# Reshaping a nanobody against VapC9

The target is an Asgard group VapC9 PIN-like domain-containing protein: MVTVQIILDTNIPVLAIEGNFHLHEELERLISQKHEIVFLSACLREMDIIETKGRKLSRAIQLARKILEQIKIIEYDPPDITNVDDIILSYAKKHRPNCVVVTNDKGLKRKLRKEMIPVIFVKTLDHFELIGSID

Our starting nanobody, numbered sequentially along its chain: QVQLVESGGGLVRTGGSLRLSCAASGSDSFVNGRKWYRQAPGLQREWIATILVLGNIFYASSVEGRFTGSRENEETVYLYLNNLEPEDTAVYYCEVRDPEEKESYWGQGTQVTVSS

In silico complex, binder last:
């Protein structure tokens, strides 16, 4: 039995705060298989950068970090890849077909779907939708 | 203590375009996104778009494809209204919500009038 990795894009914890929805509950509605939610170390570093860009963004990141306290952080630093979206794509390709990426970034979504990686995104502020299938 | 100011409304012909803006001032505690609503005379207020603090944008089906939101910075968002039709005539409002206090603040609105 293989555990499905639900890989969060950097912005997803912030979207959950702004949408005022329970991240785990919404993911359980879409993913019936055994799963775990993960967040890459590169996304944490990206959050640090975003946090410095303004007081309101810093507050949003602080609230989002509380969500991350209960989420597994994966140390993943592939050589020669510095763009966070490409790091996410690289990690997801290594875990096919037992992963899904949560993102609302159109560019990342397009890259993931080209590689047949399922994508979860926020459709409305109160729930997620899934594109693709999890094997 | 929080003030929202909408601007950019006016009179345009069918098929025309406008850019609305919503500027927030006051408290540093607002981290929630900016929502756009409109209200035509005699009708209920209708949600039309939400622009989140990190720039993600959601639209009502009635305006998707014609209206485009954007965020200039933490305080200011825009709503571009394209291909306007007479049924788009309304007062356009923005709202901001504090996710911690669950308080909503509204602007006074800006009138959009679309003539045939």
């Amino acid at each position: 039995m293989v555990t499905v990795q639900i890989i969060l894009d950097t912005n997803i914890p912030v979207l959950a705060i702004e949408g005022n929805f329970h991240l785990h509950e919404e993911l359980e509605r879409l993913i019936s298989q055994k799963h775990e939610i993960v967040f890459l170390s590169a996304c944490l570093r990206e959050m640090d950068i975003i946090e410095t860009k303004g007081r309101k963004l810093s507050r949003a990141i602080q609230l989002a970090r509380k969500i991350l306290e209960q989420i597994k952080i994966i140390e993943y630093d592939p050589p020669d890849i510095t763009n966070v979206d490409d790091i996410i794509l690289s990690y997801a390709k290594k875990h096919r077909p037992n992963c899904v990426v949560v993102t609302n970034d159109k560019g990342l979504k397009r890259k993931l779907r080209k590689e047949m990686i399922p994508v979860i995104f926020v459709k409305t502020l109160d729930h997620f939708e899934l594109i693709g299938s999890i094997d | 203590q929080v003030q929202l100011v909408e601007s950019g409304g006016g009179l345009v012909r069918t098929g025309g375009s406008l850019r609305l803006s919503c500027a927030a001032s006051g408290s540093d505690s607002f981290v929630n996104g900016r929502k756009w609503y409109r209200q035509a005379p005699g009708l209920q207020r209708e949600w039309i778009a939400t622009i989140l603090v990190l720039g993600n944008i959601f639209y009502a089906s009635s305006v998707e494809g014609r209206f485009t939101g954007s965020r200039e910075n933490e305080e200011t968002v825009y709503l571009y209204l394209n291909n306007l039709e007479p049924e788009d005539t309304a007062v356009y409002y923005c709202e901001v919500r504090d996710p911690e206090e669950k308080e909503s603040y509204w602007g006074q609105g800006t009138q959009v009038t679309v003539s045939s």

Every structure and outcome here is computed, with predicted complexes and their interfaces standing in for measurements.

## CDR3, CDR1 and the helix carrying Arg59

We begin with Glu100→Asp in CDR3, where the glutamate forms a salt bridge with target Arg59 and rests against Leu63. The variant is a poorer predicted binder, so the starting design remains our template. It cannot be placed reliably on the target. Since the charge is unchanged, side-chain length probably matters.

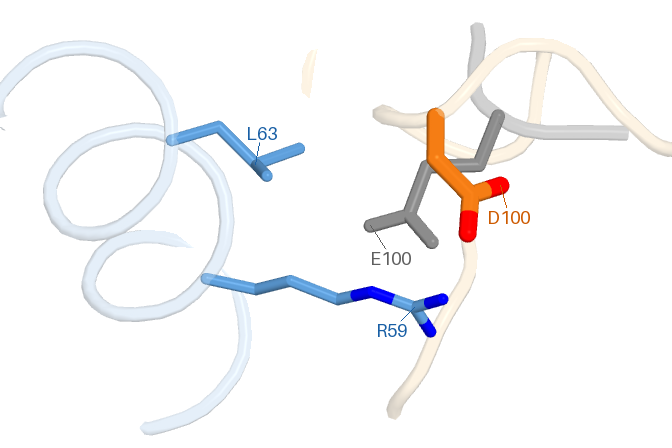
Glu100→Asp beside target Arg59 and Leu63, with the old side chain gray, the new one orange and the target blue. Dashes in these pictures mark polar contacts in a single prediction; the discussion ignores those that don't recur across predictions.

Next comes Gly33→Ala in CDR1, whose backbone hydrogen-bonds to target Glu18. Predicted affinity hardly moves, and we keep glycine. Alanine preserves the bond and adds contact with Glu18, but binder Val31 leaves target Arg59 and Ala60. Gains and losses may cancel.

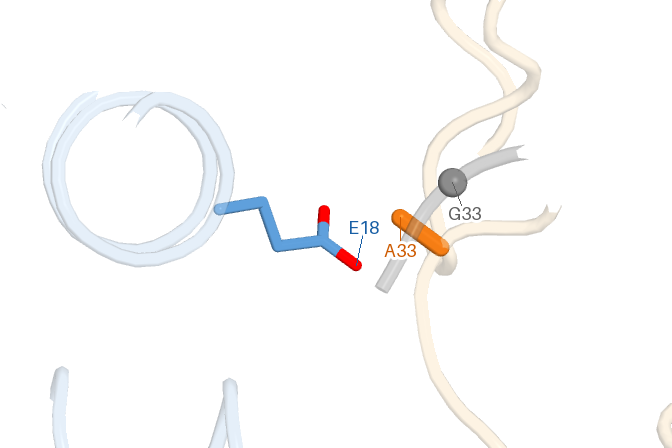
Gly33→Ala next to target Glu18.

Now consider Phe30→Leu/Val31→Ile/Phe58→Trp. Phe30 grazes target Lys56, Val31 sits on Arg59 and Ala60, and Phe58, in CDR2, covers Val122 and Leu125. The calculation disfavors the combination, and we drop it. No dependable binding mode emerges. The larger side chains might crowd the interface, but we cannot single one out.

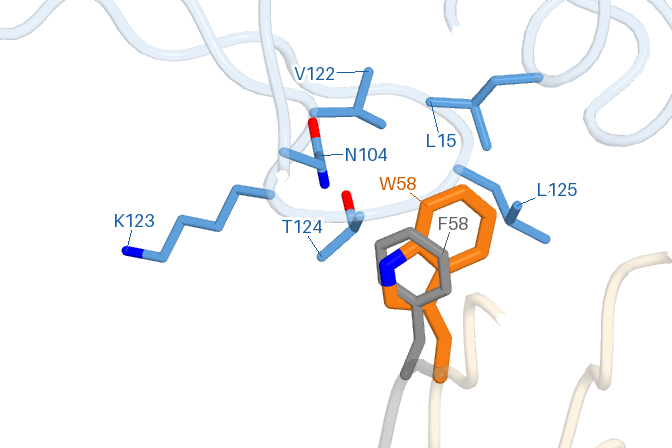
Phe58→Trp among target Leu15, Asn104 and Val122 through Leu125.

## CDR2 and the surface from Asn11 to Glu18

Asn56→Ile replaces a CDR2 residue just within reach of target Asn11 and Asn104. This is predicted to destabilize the complex, and the template stays. The variant's placement is uncertain, though a branched hydrocarbon plausibly makes a poor neighbor for those polar amides.

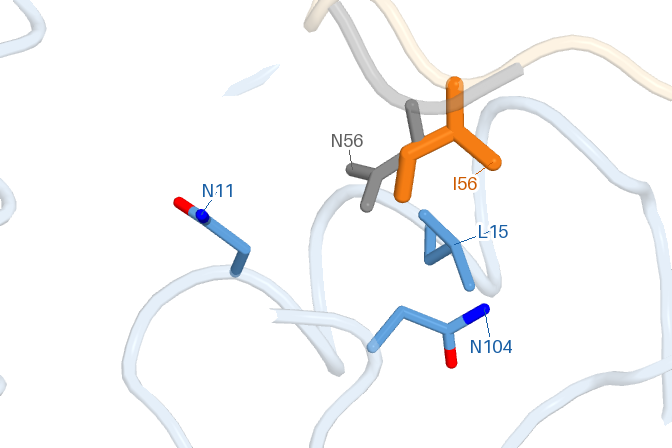
Asn56→Ile near target Asn11, Leu15 and Asn104.

Then we have Val31→Pro/Leu54→Ile/Asn56→Gln. Val31 lies on target Arg59 and Ala60, Leu54 meets Asn11, Val14 and Leu57, and Asn56 skims Asn11 and Asn104. Predicted affinity rises, and this becomes the template. Pro31 extends its contacts to target Leu63, Ile54 retains leucine's partners, and Gln56 hydrogen-bonds to Asn11. Proline may steady the loop while the longer amide reaches its partner, but the credit belongs to the set.

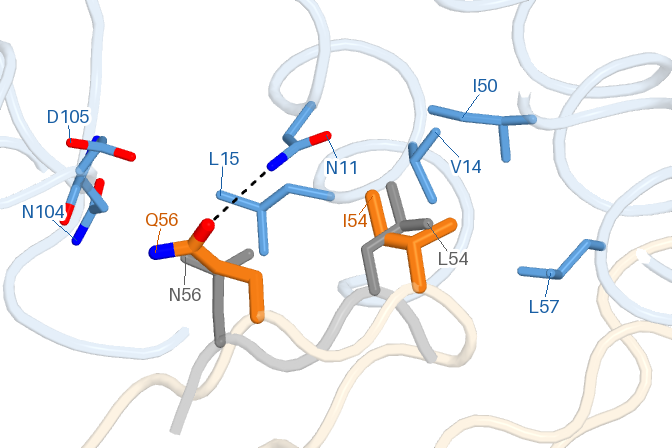
Leu54→Ile and Asn56→Gln with target Asn11, Val14, Leu15, Ile50, Leu57 and Asn104.

Lys35→Gln alters a CDR1 residue that hydrogen-bonds to the backbone of target Glu18 and leans on Leu125. The result is a better predicted binder, which we carry forward. Yet glutamine only brushes Glu18, Gly19 and Leu125, while binder Ser27 gains a backbone hydrogen bond to target Lys56. The local contacts do not explain the gain; perhaps a neutral amide is less costly to shield from water here.

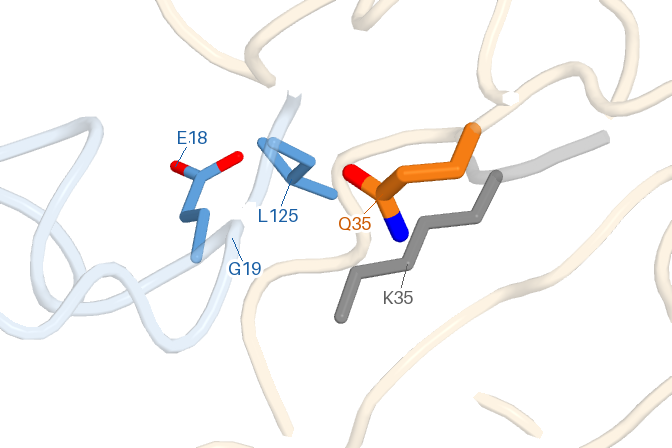
Lys35→Gln beside target Glu18, Gly19 and Leu125.

Take Asn32→Phe/Thr50→Val/Leu52→Lys. Asn32 lightly touches target Lys56, Thr50 lightly touches Leu15 and Leu125, and Leu52 nestles against Val14, Leu15 and Glu18. Predicted affinity falls sharply, so we keep none of these changes. The complex has no trustworthy arrangement. Putting a charge against Val14 and Leu15 is one suspect, although the other changes could contribute.

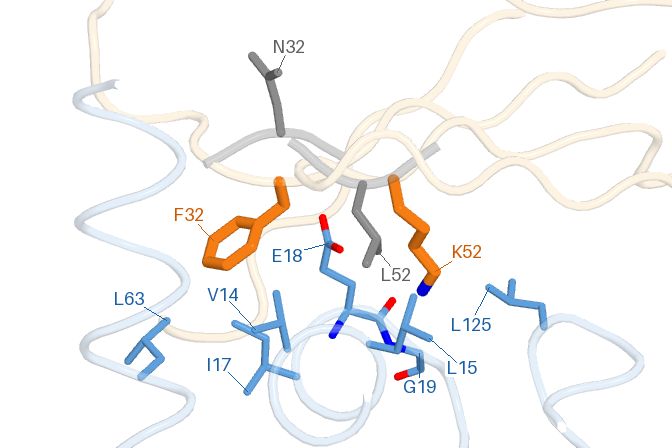
Leu52→Lys and Asn32→Phe near target Val14, Leu15, Glu18, Leu63 and Leu125.

The next trial is Thr50→Ser/Ile54→Arg/Glu100→Gln. Thr50 is at the margin of target Leu15 and Leu125, Ile54 fits among Asn11, Val14, Ile50 and Leu57, and Glu100 pairs with Arg59 beside Leu63. The calculation strongly disfavors this variant, leaving the template in place. We again lack a reliable structure. Arginine brings charge into a mostly nonpolar site and glutamine cannot form the salt bridge; either could be costly.

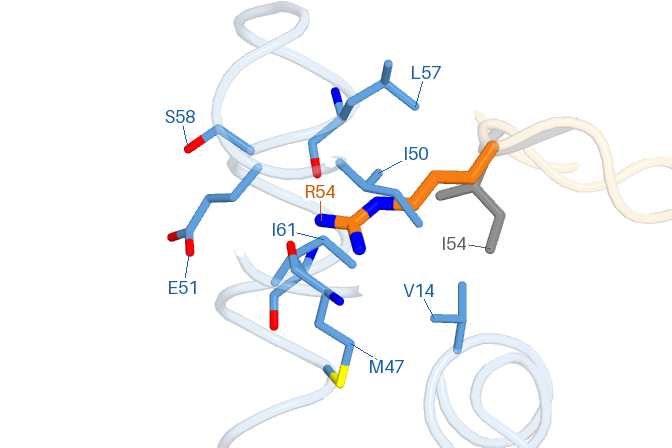
Ile54→Arg, overlaid on the earlier design's pose, amid target Val14, Met47, Ile50, Glu51 and Leu57.

With Leu52→Phe, we enlarge the side chain against target Val14, Leu15 and Glu18. The change is predicted to destabilize the complex, and leucine stays. The ring reaches Gly19 and Leu125 but abandons Val14, and binder Ser27 and Gly33 lose their backbone hydrogen bonds. Despite a new one from Ile54, the extra bulk seems to shift the fit unfavorably.

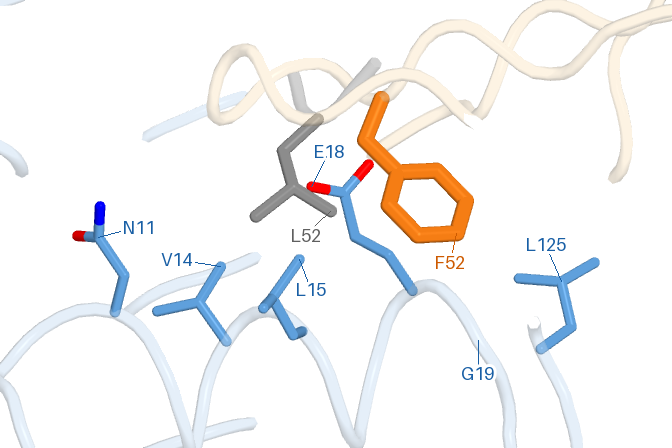
Leu52→Phe with target Asn11, Val14, Leu15, Glu18, Gly19 and Leu125.

Still in CDR2, we come to Ile54→Leu/Phe58→Leu/Tyr59→Phe. Ile54 touches target Asn11, Val14, Ile50 and Leu57, while Phe58 spans Asn11, Ile12, Leu15, Asn104 and Val122. Binder Tyr59 has no consistent partner. This is a poorer predicted binder, and we set it aside. Leu54 loses target Ile50 and Leu57, Leu58 keeps only Leu15 and Asn104, and Phe59 stays out of contact. Thinner packing is the likely cost.

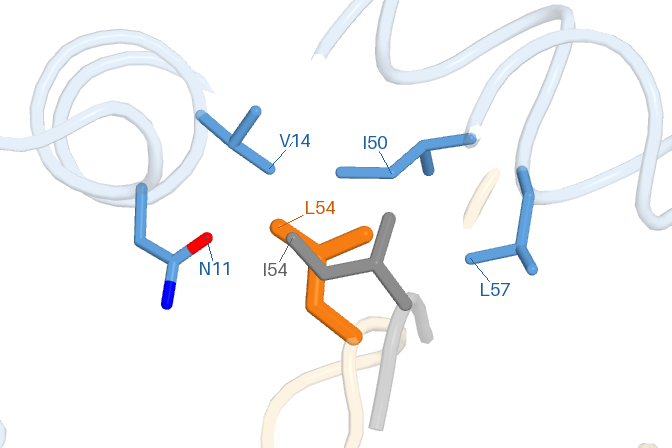
Ile54→Leu among target Asn11, Val14, Ile50 and Leu57.

What about Val53→Ser? The valine's backbone hydrogen-bonds to target Glu18, and its side chain lies against Glu18 and Leu57. The change is predicted to stabilize the complex, giving us a new template. Serine keeps the backbone bond and adds a side-chain hydrogen bond to Glu18. A hydroxyl apparently suits that carboxylate well enough to outweigh the lost packing.

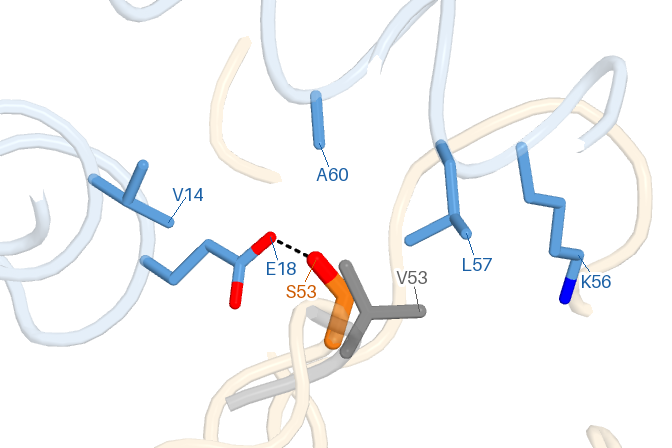
Val53→Ser with target Val14, Glu18, Lys56, Leu57 and Ala60.

## Across the loops, from Lys56 to Val122

Back in CDR1, Phe30→Ser removes a ring that only grazes target Lys56. The calculation shows no clear preference, so phenylalanine remains. Serine finds no steady partner, and binder Pro31 slips off target Arg59 and Ala60 as binder Arg97 gains a hydrogen bond to the Gly19 backbone. The ring itself seems to contribute little.

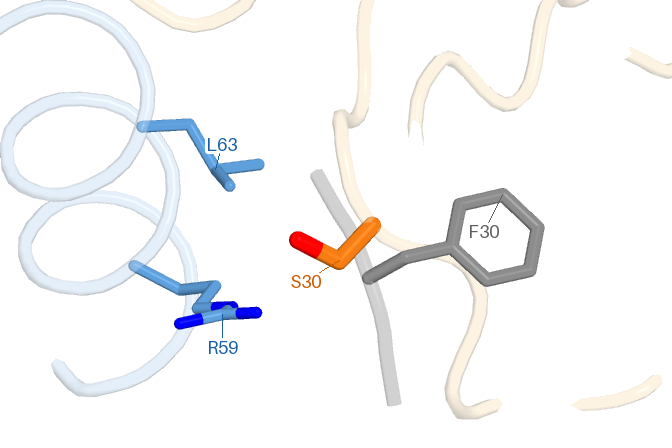
Phe30→Ser with target Arg59 and Leu63.

Gln35→Lys/Leu52→Phe/Glu100→Asp involves all three loops. Gln35 skirts target Glu18, Gly19 and Leu125, Leu52 contacts Val14 and Leu15, and Glu100 engages Arg59 and Leu63. Predicted affinity drops steeply, and the template stands. Lys35 makes only glancing contacts, and Phe52 again misses Val14. Asp100 forms salt bridges with target Arg59 and Lys66 but loses Leu63, so aspartate can reach the charge. Each substitution was the less favored option in an earlier comparison, and their costs may add up.

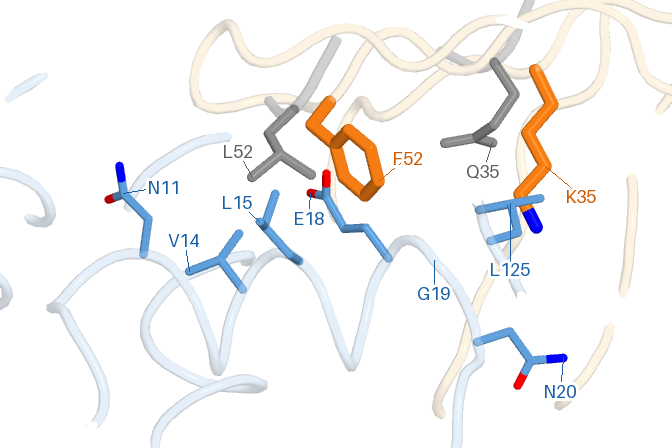
Leu52→Phe and Gln35→Lys near target Val14, Leu15, Glu18, Gly19, Asn20 and Leu125.

Phe58→Tyr adds a hydroxyl to the ring lying on target Leu15, Asn104 and Val122. Predicted affinity is essentially unchanged, and we retain phenylalanine. Tyrosine has the same partners, suggesting that the ring does the work.

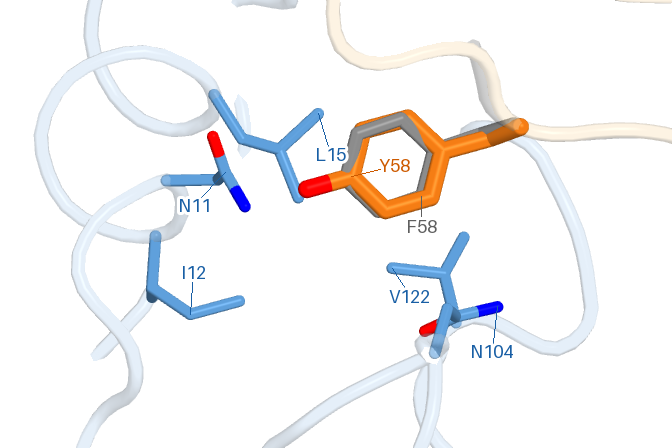
Phe58→Tyr with target Asn11, Ile12, Leu15, Asn104 and Val122.

In CDR3, Pro99→Leu changes the residue resting on target Ile17. The calculation disfavors it, so proline stays. Leucine still meets Ile17, but binder Glu100 loses target Leu63 and binder Pro31 loses Arg59. Proline's rigidity may help position the neighboring glutamate.

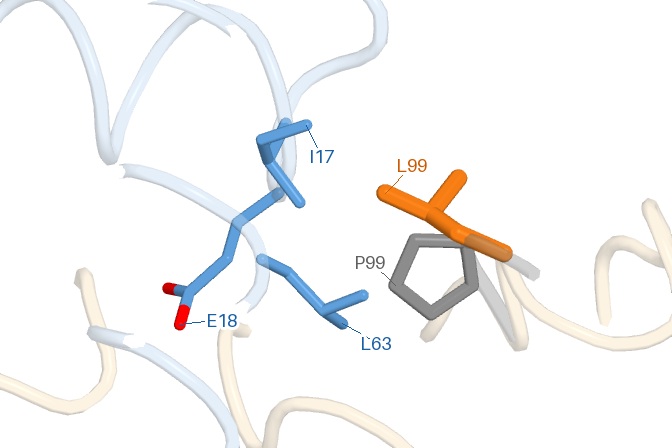
Pro99→Leu near target Ile17, Glu18 and Leu63.

Phe30→Trp enlarges the ring that just brushes target Lys56. The variant is a poorer predicted binder and is not kept. Tryptophan touches Lys56 just as faintly, and the contacts offer no clear reason for the decline.

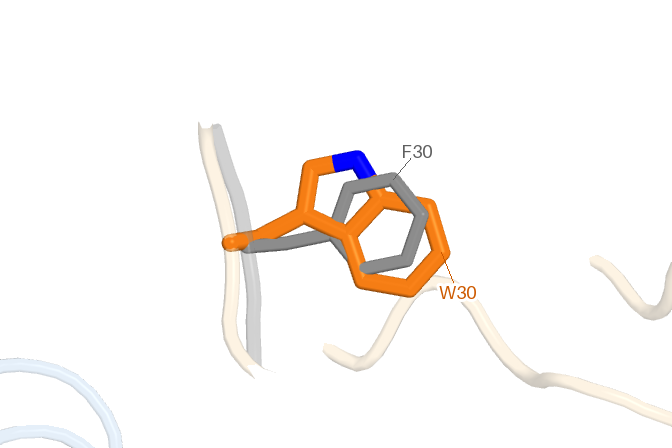
Phe30→Trp, with no target residue close enough to be drawn.

## The interface as a whole

The best design carries Val31→Pro/Lys35→Gln/Val53→Ser/Leu54→Ile/Asn56→Gln. It is a far better predicted binder than the start, and its interface is modelled with confidence.

Its sequence is: QVQLVESGGGLVRTGGSLRLSCAASGSDSFPNGRQWYRQAPGLQREWIATILSIGQIFYASSVEGRFTGSRENEETVYLYLNNLEPEDTAVYYCEVRDPEEKESYWGQGTQVTVSS

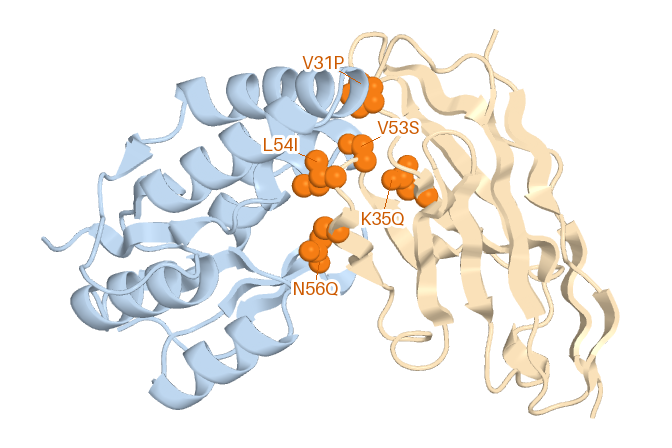
The final complex, with the target pale blue, the binder pale orange and side chains that differ from the start as orange spheres.

So what does this target want? The predictions favor a CDR2 that covers the nonpolar surface around target Val14, Leu15 and Leu57 with aliphatic side chains, binder Leu52 and Ile54. At position 58, phenylalanine or tyrosine serves against target Leu15, Asn104 and Val122. Polar partners get polar answers: binder Ser53 hydrogen-bonds to target Glu18, and binder Gln56 to target Asn11. The support for Ile54 and Gln56, as for Pro31, comes from combined changes.

Around that center, the calculations favor binder Pro31 on target Arg59, Ala60 and Leu63, Pro99 on target Ile17, and Glu100 reaching both Arg59 and Leu63. Neutral glutamine is preferred to lysine at binder position 35. The framework joins in, with Trp47 on target Thr124 and Leu125 and Glu64 paired with target Lys106, though neither was varied.

The predictions argue against phenylalanine at binder position 52, isoleucine at 56, leucine at 99, aspartate at 100 and tryptophan at 30. Positive charges at 52 or 54 also look risky, although they appear only alongside other changes.